The site on this SRPBCC family protein from Flavobacteriaceae poses a problem of mixed chemistry. It consists largely of β-sheet, with a strand whose backbone offers hydrogen bonds and a face on which valines and a leucine lie among glutamines and charged residues. A binder has to cover the nonpolar side chains while leaving their polar neighbours with partners or access to water. All structures and outcomes here come from modelling, so each statement about binding is a prediction and not a measurement.

Target sequence: MNTKEYKNWRVVVVCELNAPPAKVWDLVGGFYNINQWHPDIIISEVPEKQAEERDIRRKITFPNQKPTYEELVFMDNENMHYKYKWNKGEWGEIVQNYHAQIQVVETKLDARCLVQWSSTFYYFEDGLTEFYQNGFKNLIKMFGGKLINN

Starting minibinder, 73 residues: MEENVEIAEPAKKYLKKLADLYQEHKEELDPEILKKVKELKDEDGNFKEDADYNEVLQKLFKFYAMQYLEEEE

Here is the predicted structure of the unmutated complex.
């Protein structure tokens, strides 16, 4: 019987989409839009009560789970890049020190873009790669494209 | 808490692609990016698995995307 040891993880998933970067960012870049493209998220909404006026958070509901809260740390619409986090709470007692980012970038082809979703967290195993891949697979269904680093 | 980071396998594959791109185009990269990338490499010139890649991932991602060509089947 082994006791699982927590480690600091780095996850990075990248995809190509057959759509212009601005069109993809209109969907992916909305902090509250994640349930519109990630199939495992039922609801993504403004929380009933914000902790502080300057704290922008989203309430994310998964099937058969209590909601998770994530805080927007940085939003750069001009460069199509945002960062978010959570540290502790009911979900933070499982996956800890979660810091993540999503970025859309243009390519040489106007009708193509790449999307990168990466995070760091403290956990006993890689808990996020498949979750990110599932989200990106649904984007690929919507726009066409492929995973770059599966 | 230490900076030892376990890198997931898909992330390792992506970092390998970035390392290959860096070697092919190092004369074109911004000097500030080159300095930060050099700090992340080991004695053999390979990217370290346990380094902090946040800034490099952001800046090399844009460069990678501009060099990226879709391979037709």
């Amino acid at each position: 019987m082994n006791t699982k040891e927590y480690k600091n993880w780095r996850v990075v998933v990248v995809c190509e989409l057959n759509a212009p970067p601005a069109k993809v960012w209109d969907l992916v870049g909305g902090f509250y839009n994640i349930n519109q493209w990630h199939p495992d998220i039922i609801i993504s909404e403004v929380p009933e009560k914000q902790a502080e006026e300057r704290d922008i958070r989203r309430k994310i509901t998964f099937p058969n789970q209590k909601p998770t809260y994530e805080e927007l740390v940085f939003m750069d619409n001009e460069n199509m890049h945002y960062k978010y986090k959570w540290n502790k709470g009911e979900w933070g007692e499982i996956v800890q020190n979660y810091h993540a980012q999503i970025q859309v970038v243009e390519t040489k082809l106007d009708a193509r873009c790449l999307v990168q979703w990466s995070s760091t967290f403290y956990y006993f195993e890689d808990g996020l790669t498949e979750f990110y891949q599932n989200g990106f697979k649904n984007l690929i269904k919507m726009f066409g494209g492929k995973l770059i680093n599966n | 808490m230490e900076e030892n980071v376990e890198i997931a396998e898909p992330a390792k594959k992506y970092l390998k692609k970035l390392a290959d791109l860096y070697q092919e185009h190092k004369e074109e990269l911004d000097p500030e990016i080159l300095k930060k990338v050099k700090e992340l490499k080991d004695e053999d010139g390979n990217f370290k698995e346990d380094a902090d890649y946040n800034e490099v991932l952001q800046k090399l991602f844009k460069f990678y995307a501009m060099q990226y060509l879709e391979e037709e089947e």

In the starting model, a short binder strand pairs with target Asn8 and Arg10, and binder helices 1 and 3 lie against the sheet. Each variant is made from, and compared with, the best design so far, called the parent sequence.

## Variant 1: A65L

Binder Ala65, in helix 3, rests against target Val105 and Leu114. With leucine here, the variant scores below the parent sequence and is set aside. No reliable pose emerges, but a plausible reading is that the helix lies too close to the sheet to admit the larger side chain.

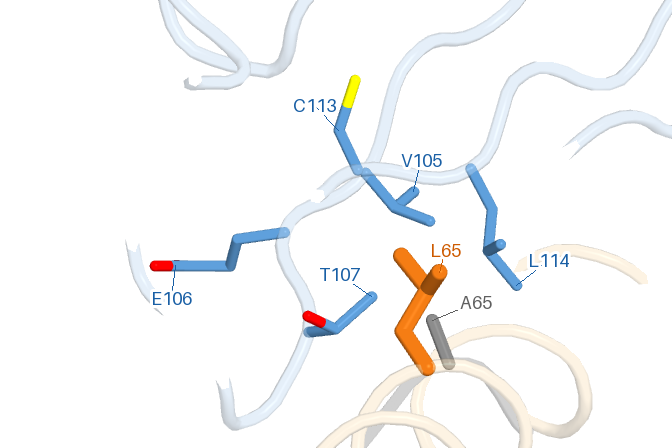
A65L overlaid on the parent pose, with the old side chain in gray, the new one in orange and target residues, including Val105 and Leu114, in blue. In every panel, a dashed line is a polar contact in that particular model; the text counts only contacts that most of the models share.

## Variant 2: N4G/D52K

Both substitutions fall in binder loops, where Asn4 grazes target Asn8 and Asp52 grazes target Arg10. The pair scores below the parent sequence, and its placement is uncertain. Glycine may loosen the approach to the binder strand, or lysine may repel Arg10; the two effects cannot be separated.

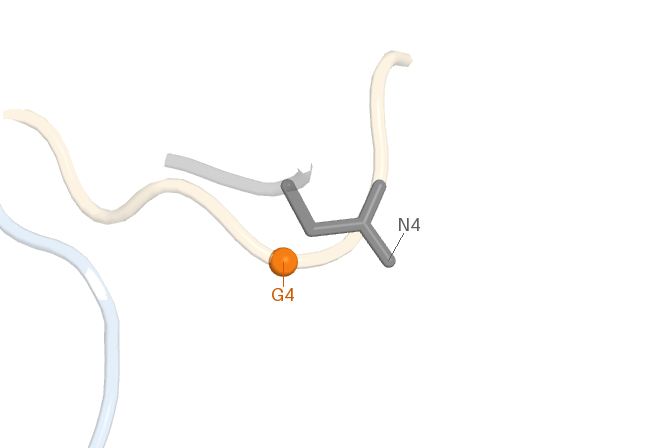
N4G, with no target residue near enough to be drawn.

## Variant 3: A8F/Y14T

Binder Ala8, just past the strand, shares a backbone hydrogen bond with target Arg10 and touches Val11. Binder Tyr14, in helix 1, covers target Val12, Val14 and Asn149 and hydrogen-bonds to Gln116. This variant scores far below the parent sequence and yields no dependable complex. Phenylalanine could crowd the backbone pairing, while threonine probably lacks the reach of the tyrosine ring.

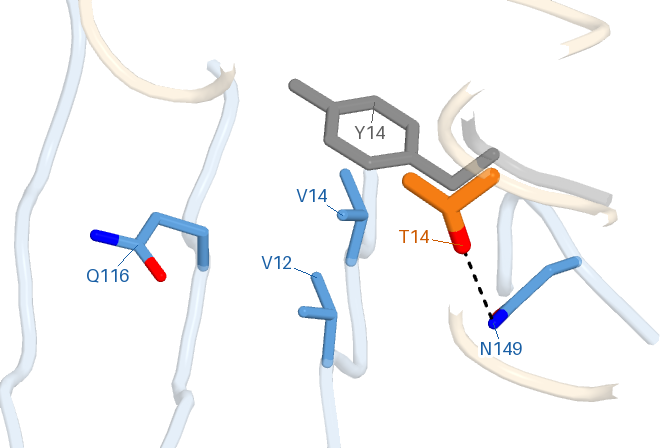
Y14T beside target Val12, Val14, Gln116 and Asn149.

## Variant 4: A11I

In helix 1, binder Ala11 sits against target Val11 and Val12. Isoleucine alone puts the score far below that of the parent sequence. Its contacts cannot be assigned, but a bulky, β-branched residue probably does not fit where a methyl group lets helix and sheet meet.

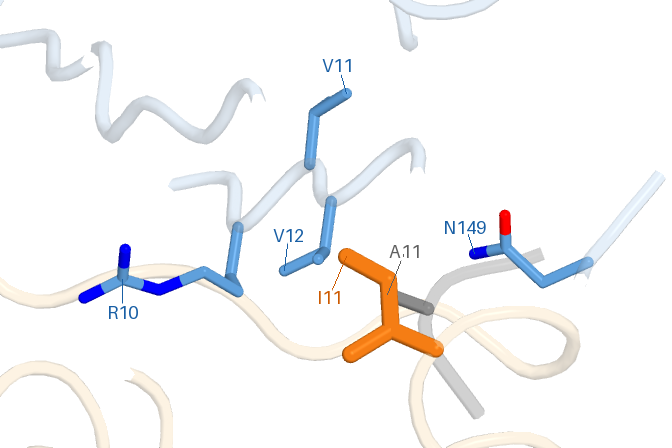
A11I overlaid on the parent pose, with target Arg10, Val11, Val12 and Asn149.

## Variant 5: E70D

Binder Glu70, late in helix 3, forms a salt bridge with target Arg112. Aspartate scores about level with the parent sequence, which is retained. The shorter acid pairs with target Lys108 instead, so one salt bridge may stand in for the other.

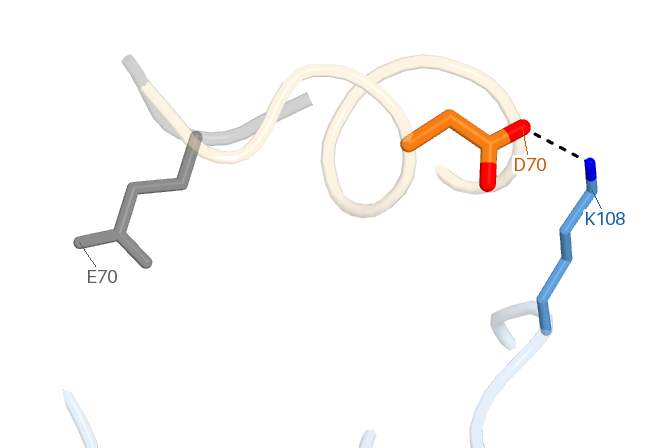
E70D near target Lys108, with the parent binder overlaid on the new pose.

## Variant 6: E70Q

Glutamine removes the charge with which binder Glu70 engages target Arg112. The score is essentially unchanged, and the substitution is not adopted. Gln70 only brushes target Lys108; elsewhere, binder Leu57 gains a backbone hydrogen bond to target Gln116, and binder Tyr68 loses its packing against target Glu16. Taken with E70D, this suggests that a salt bridge here contributes little.

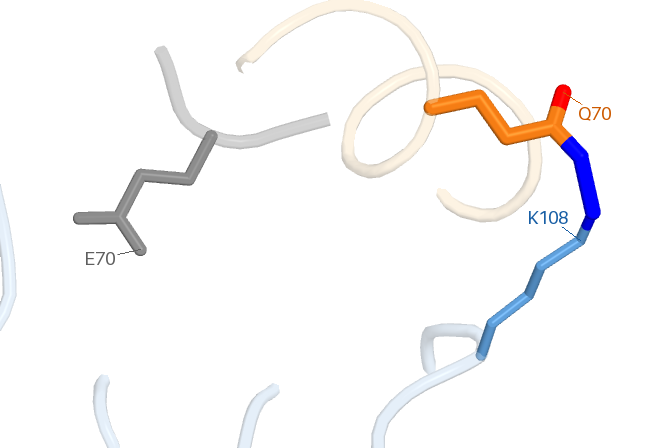
E70Q and target Lys108, with the parent binder superimposed on the new pose.

## Variant 7: L57M/Y68L

In helix 3, binder Leu57 contacts target Arg10 and Val12, while binder Tyr68 hydrogen-bonds to target Glu16 and lies against it, Leu114 and Ile148. The double substitution scores below the parent sequence, without a trustworthy pose. Leucine cannot supply the tyrosine's hydrogen bond, although the more flexible methionine may also carry a cost.

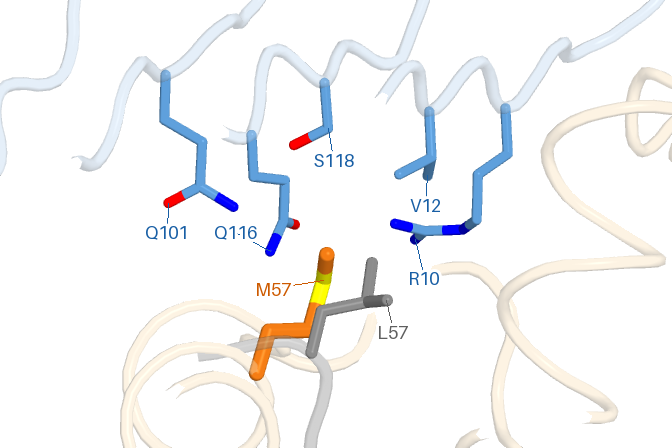
L57M among target Arg10, Val12, Gln101, Gln116 and Ser118.

## Variant 8: Y14L/D52E

Leucine replaces binder Tyr14, which spans target Val12, Val14, Gln116 and Asn149, and glutamate replaces binder Asp52, at the fringe of target Arg10. Together they score below the parent sequence, and the binding geometry is unresolved. Leucine is nonpolar but has neither ring nor hydroxyl, which may explain the decline, though D52E could contribute.

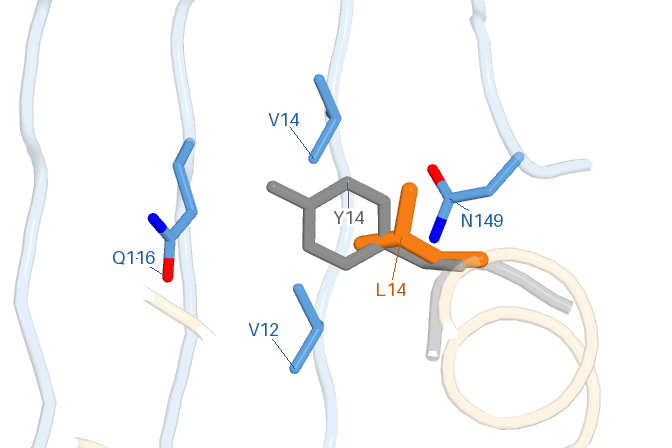
Y14L facing target Val12, Val14, Gln116 and Asn149.

## Variant 9: E28D

Binder Glu28, in helix 1, makes no persistent contact with the target. The variant scores on a par with the parent sequence and is not carried forward. Asp28 also has no steady partner, as might be expected of a conservative change outside the interface.

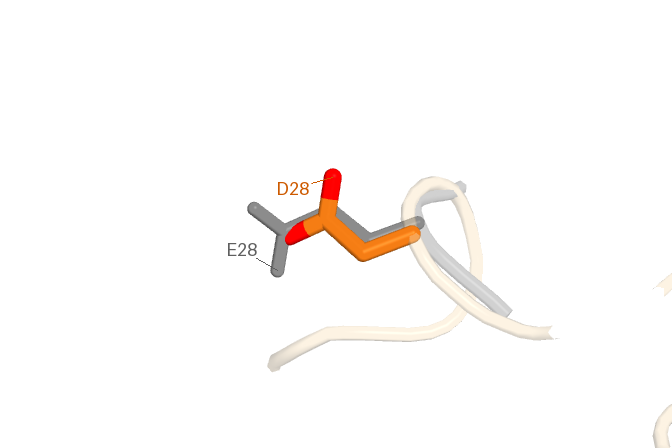
E28D, with no target residue within drawing range.

## Variant 10: A8W/Y14N

Tryptophan replaces binder Ala8, next to target Arg10 and Val11, and asparagine replaces binder Tyr14, over target Val12 and Val14. The score falls far below that of the parent sequence, and no credible pose results. As with A8F/Y14T, crowding at position 8, lost nonpolar cover at position 14, or both could be responsible.

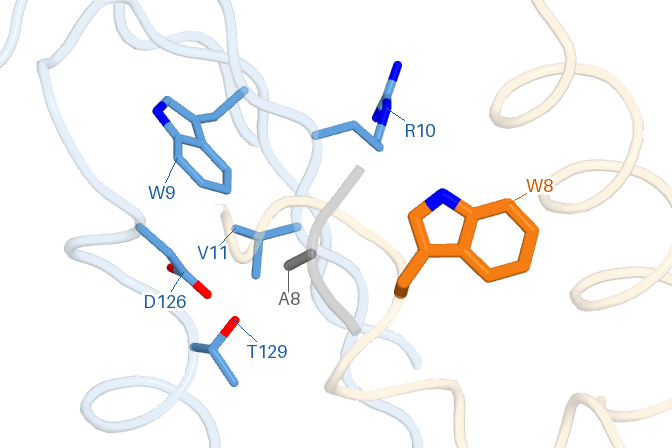
A8W overlaid on the parent pose, with target Trp9, Arg10, Val11, Asp126 and Thr129.

## Variant 11: Y14R/L57M

Binder Tyr14 and Leu57 both touch target Val12, the former also reaching Val14 and the latter Arg10. This combination scores far below the parent sequence and cannot be placed with confidence. Arginine would bring a charge onto the valine patch. L57M also occurs in the milder decline of L57M/Y68L, which casts suspicion on Y14R without isolating it.

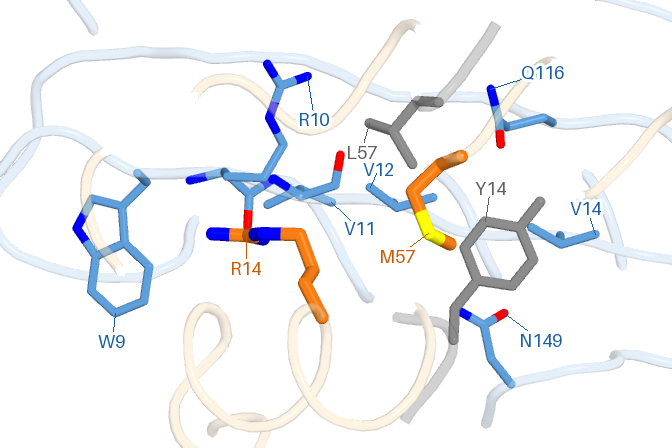
Y14R/L57M overlaid on the parent pose, with target residues including Arg10, Val12, Val14 and Gln116.

## Variant 12: Y53F

Binder Tyr53, in the loop before helix 3, makes only glancing contact with target Arg10. Without its hydroxyl, the design scores above the parent sequence and takes its place. Phe53 is just as peripheral, but binder Tyr14 now packs against target Gln116, and binder Asn54 gains packing and a backbone hydrogen bond with target Gln101. Binder Pro10, Lys17 and Leu57 lose packing against target Asn149, Ile148 and Val12, respectively. These mixed shifts do not clearly explain the gain.

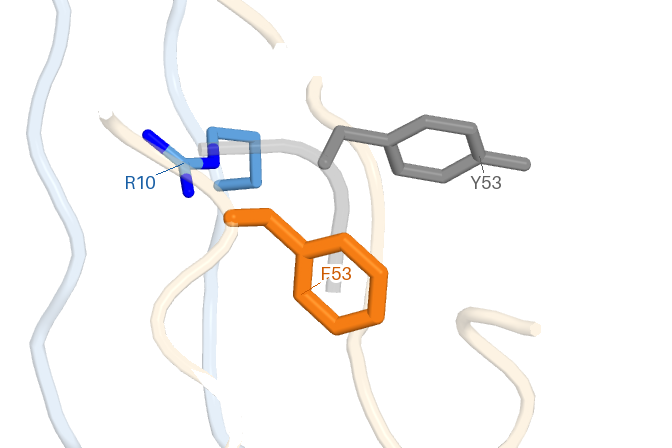
Y53F next to target Arg10.

## Variant 13: F61L/L69G

In helix 3, binder Phe61 spreads across target Val14, Gln103, Val105, Leu114, Val115 and Gln116, whereas binder Leu69 has no lasting target contact. The variant scores about the same as the parent sequence, which keeps Y53F alone. Leu61 loses Val14 and Val115 but holds the other partners, and Gly69 stays unengaged. Binder Glu3 and Asn4 gain backbone hydrogen bonds to target Asn8, and binder Glu6 gains a salt bridge to target Lys7, while binder Val5 and Ala8 lose some packing. Leucine may suffice here, or the new polar contacts may offset a loss.

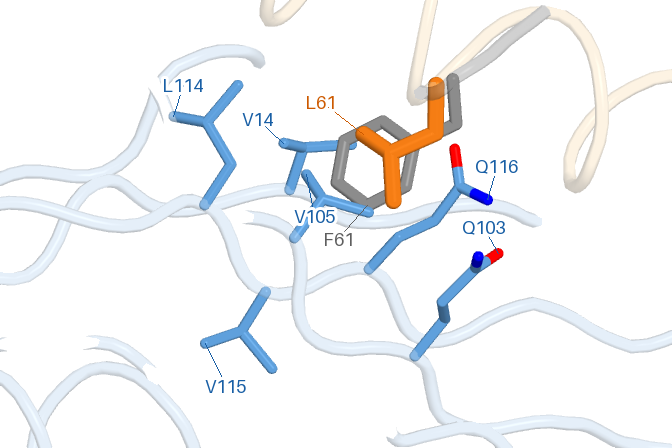
F61L with target Val14, Gln103, Val105, Leu114, Val115 and Gln116.

## Variant 14: E73Q

Glu73, the binder's last residue, has no regular partner on the target. Neutralizing its side chain leaves the score about where it was, so the parent sequence stands. Gln73 is similarly detached, and a backbone hydrogen bond from binder Gln58 to target Gln103 disappears at no evident cost.

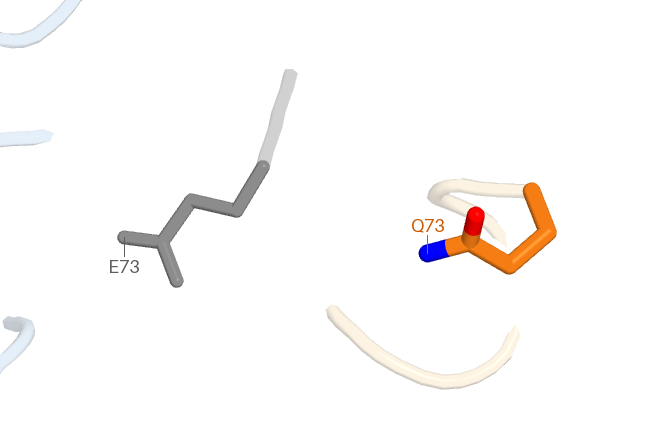
E73Q, with the parent binder overlaid on the new pose and no target residue close enough to show.

## Variant 15: I7Y/A8S

Binder Ile7, in the strand, leans on target Arg10, and binder Ala8 pairs with the backbone of that arginine while touching target Val11. The result scores below the parent sequence. Both new residues preserve these contacts, and binder Pro10 regains packing with target Asn149. However, binder Tyr14 and Met66 lose packing with target Gln116 and Glu106, respectively, and binder Gln58 loses its bond to target Gln103. Since E73Q loses that bond without penalty, a subtle change in how the helices sit is the likelier cause.

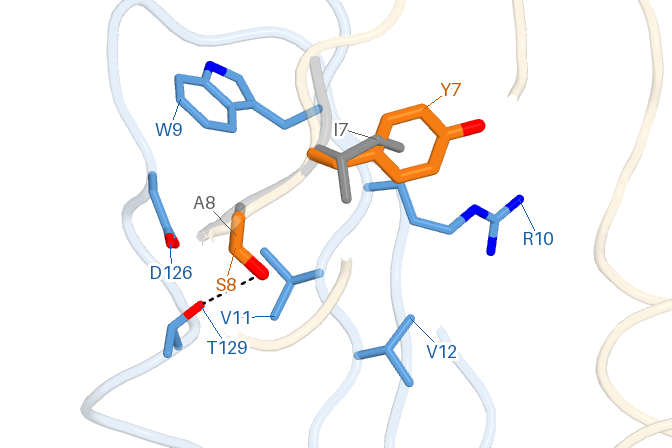
I7Y/A8S with target Trp9, Arg10, Val11, Val12, Asp126 and Thr129.

## Variant 16: L15F/Q58D

Binder Leu15, in helix 1, scarcely reaches target Arg10 and Val12. Binder Gln58, in helix 3, contacts target His81 and Gln103, with a backbone hydrogen bond to the latter. This variant scores far above the parent sequence, and both substitutions are kept.

Phe15 now rests on target Val12, while Asp58 retains only His81. Binder Glu3 and Asn4 gain backbone hydrogen bonds to target Asn8, and binder Glu6 forms a salt bridge with target Lys7, as binder Val5 and Tyr14 give up some packing. The same polar gains accompany F61L/L69G without a benefit, so they are unlikely to be the whole explanation. The new ring may cover the valine patch more fully, and aspartate may suit the histidine, but neither substitution is tested alone.

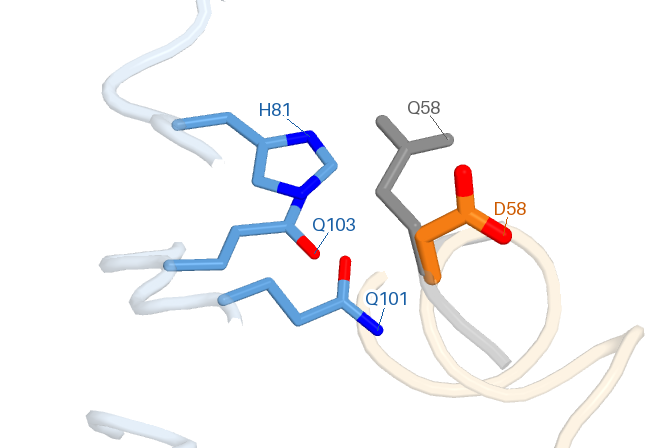
Q58D with target His81, Gln101 and Gln103.

## The final design and what the target favors

The best design overall is L15F/Y53F/Q58D, which scores far above the starting design and has a confidently predicted interface.

Final sequence: MEENVEIAEPAKKYFKKLADLYQEHKEELDPEILKKVKELKDEDGNFKEDADFNEVLDKLFKFYAMQYLEEEE

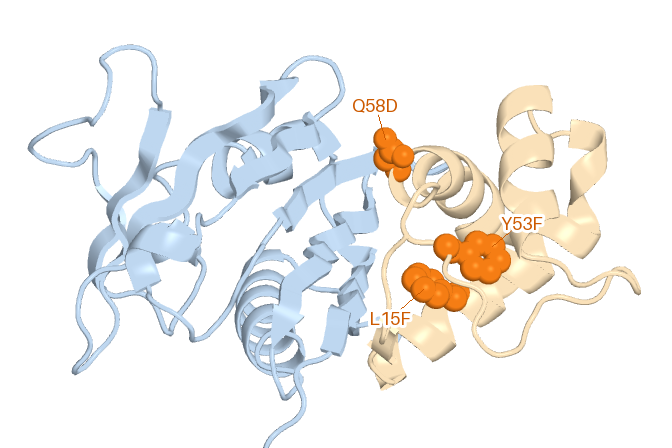
The final complex, with the target in pale blue, the binder in pale orange and the side chains that differ from the start as orange spheres.

The predictions favor a binder that pairs its backbone with target Asn8 and Arg10, through positions 4, 6 and 8, and covers target Val12, Val14, Val105 and Leu114 with nonpolar side chains. Binder Tyr14, Phe15, Leu57, Phe61 and Tyr68 supply much of that cover, and the two tyrosines also hydrogen-bond to target Gln116 and Glu16. Phenylalanine is preferred to tyrosine at binder position 53, and Phe15 and Asp58 are favored as a pair. Leucine appears tolerable at position 61, at least alongside L69G, and positions 28, 70 and 73 accept the conservative changes tried.

Where the binder helices approach the sheet closely, the predictions favor alanine over a larger aliphatic residue, at position 65 and especially at position 11. On the less direct evidence of paired substitutions, they also argue against a bulky residue at position 8, against combining Tyr7 with Ser8 or Gly4 with Lys52, and against giving up the tyrosine at position 14 or 68.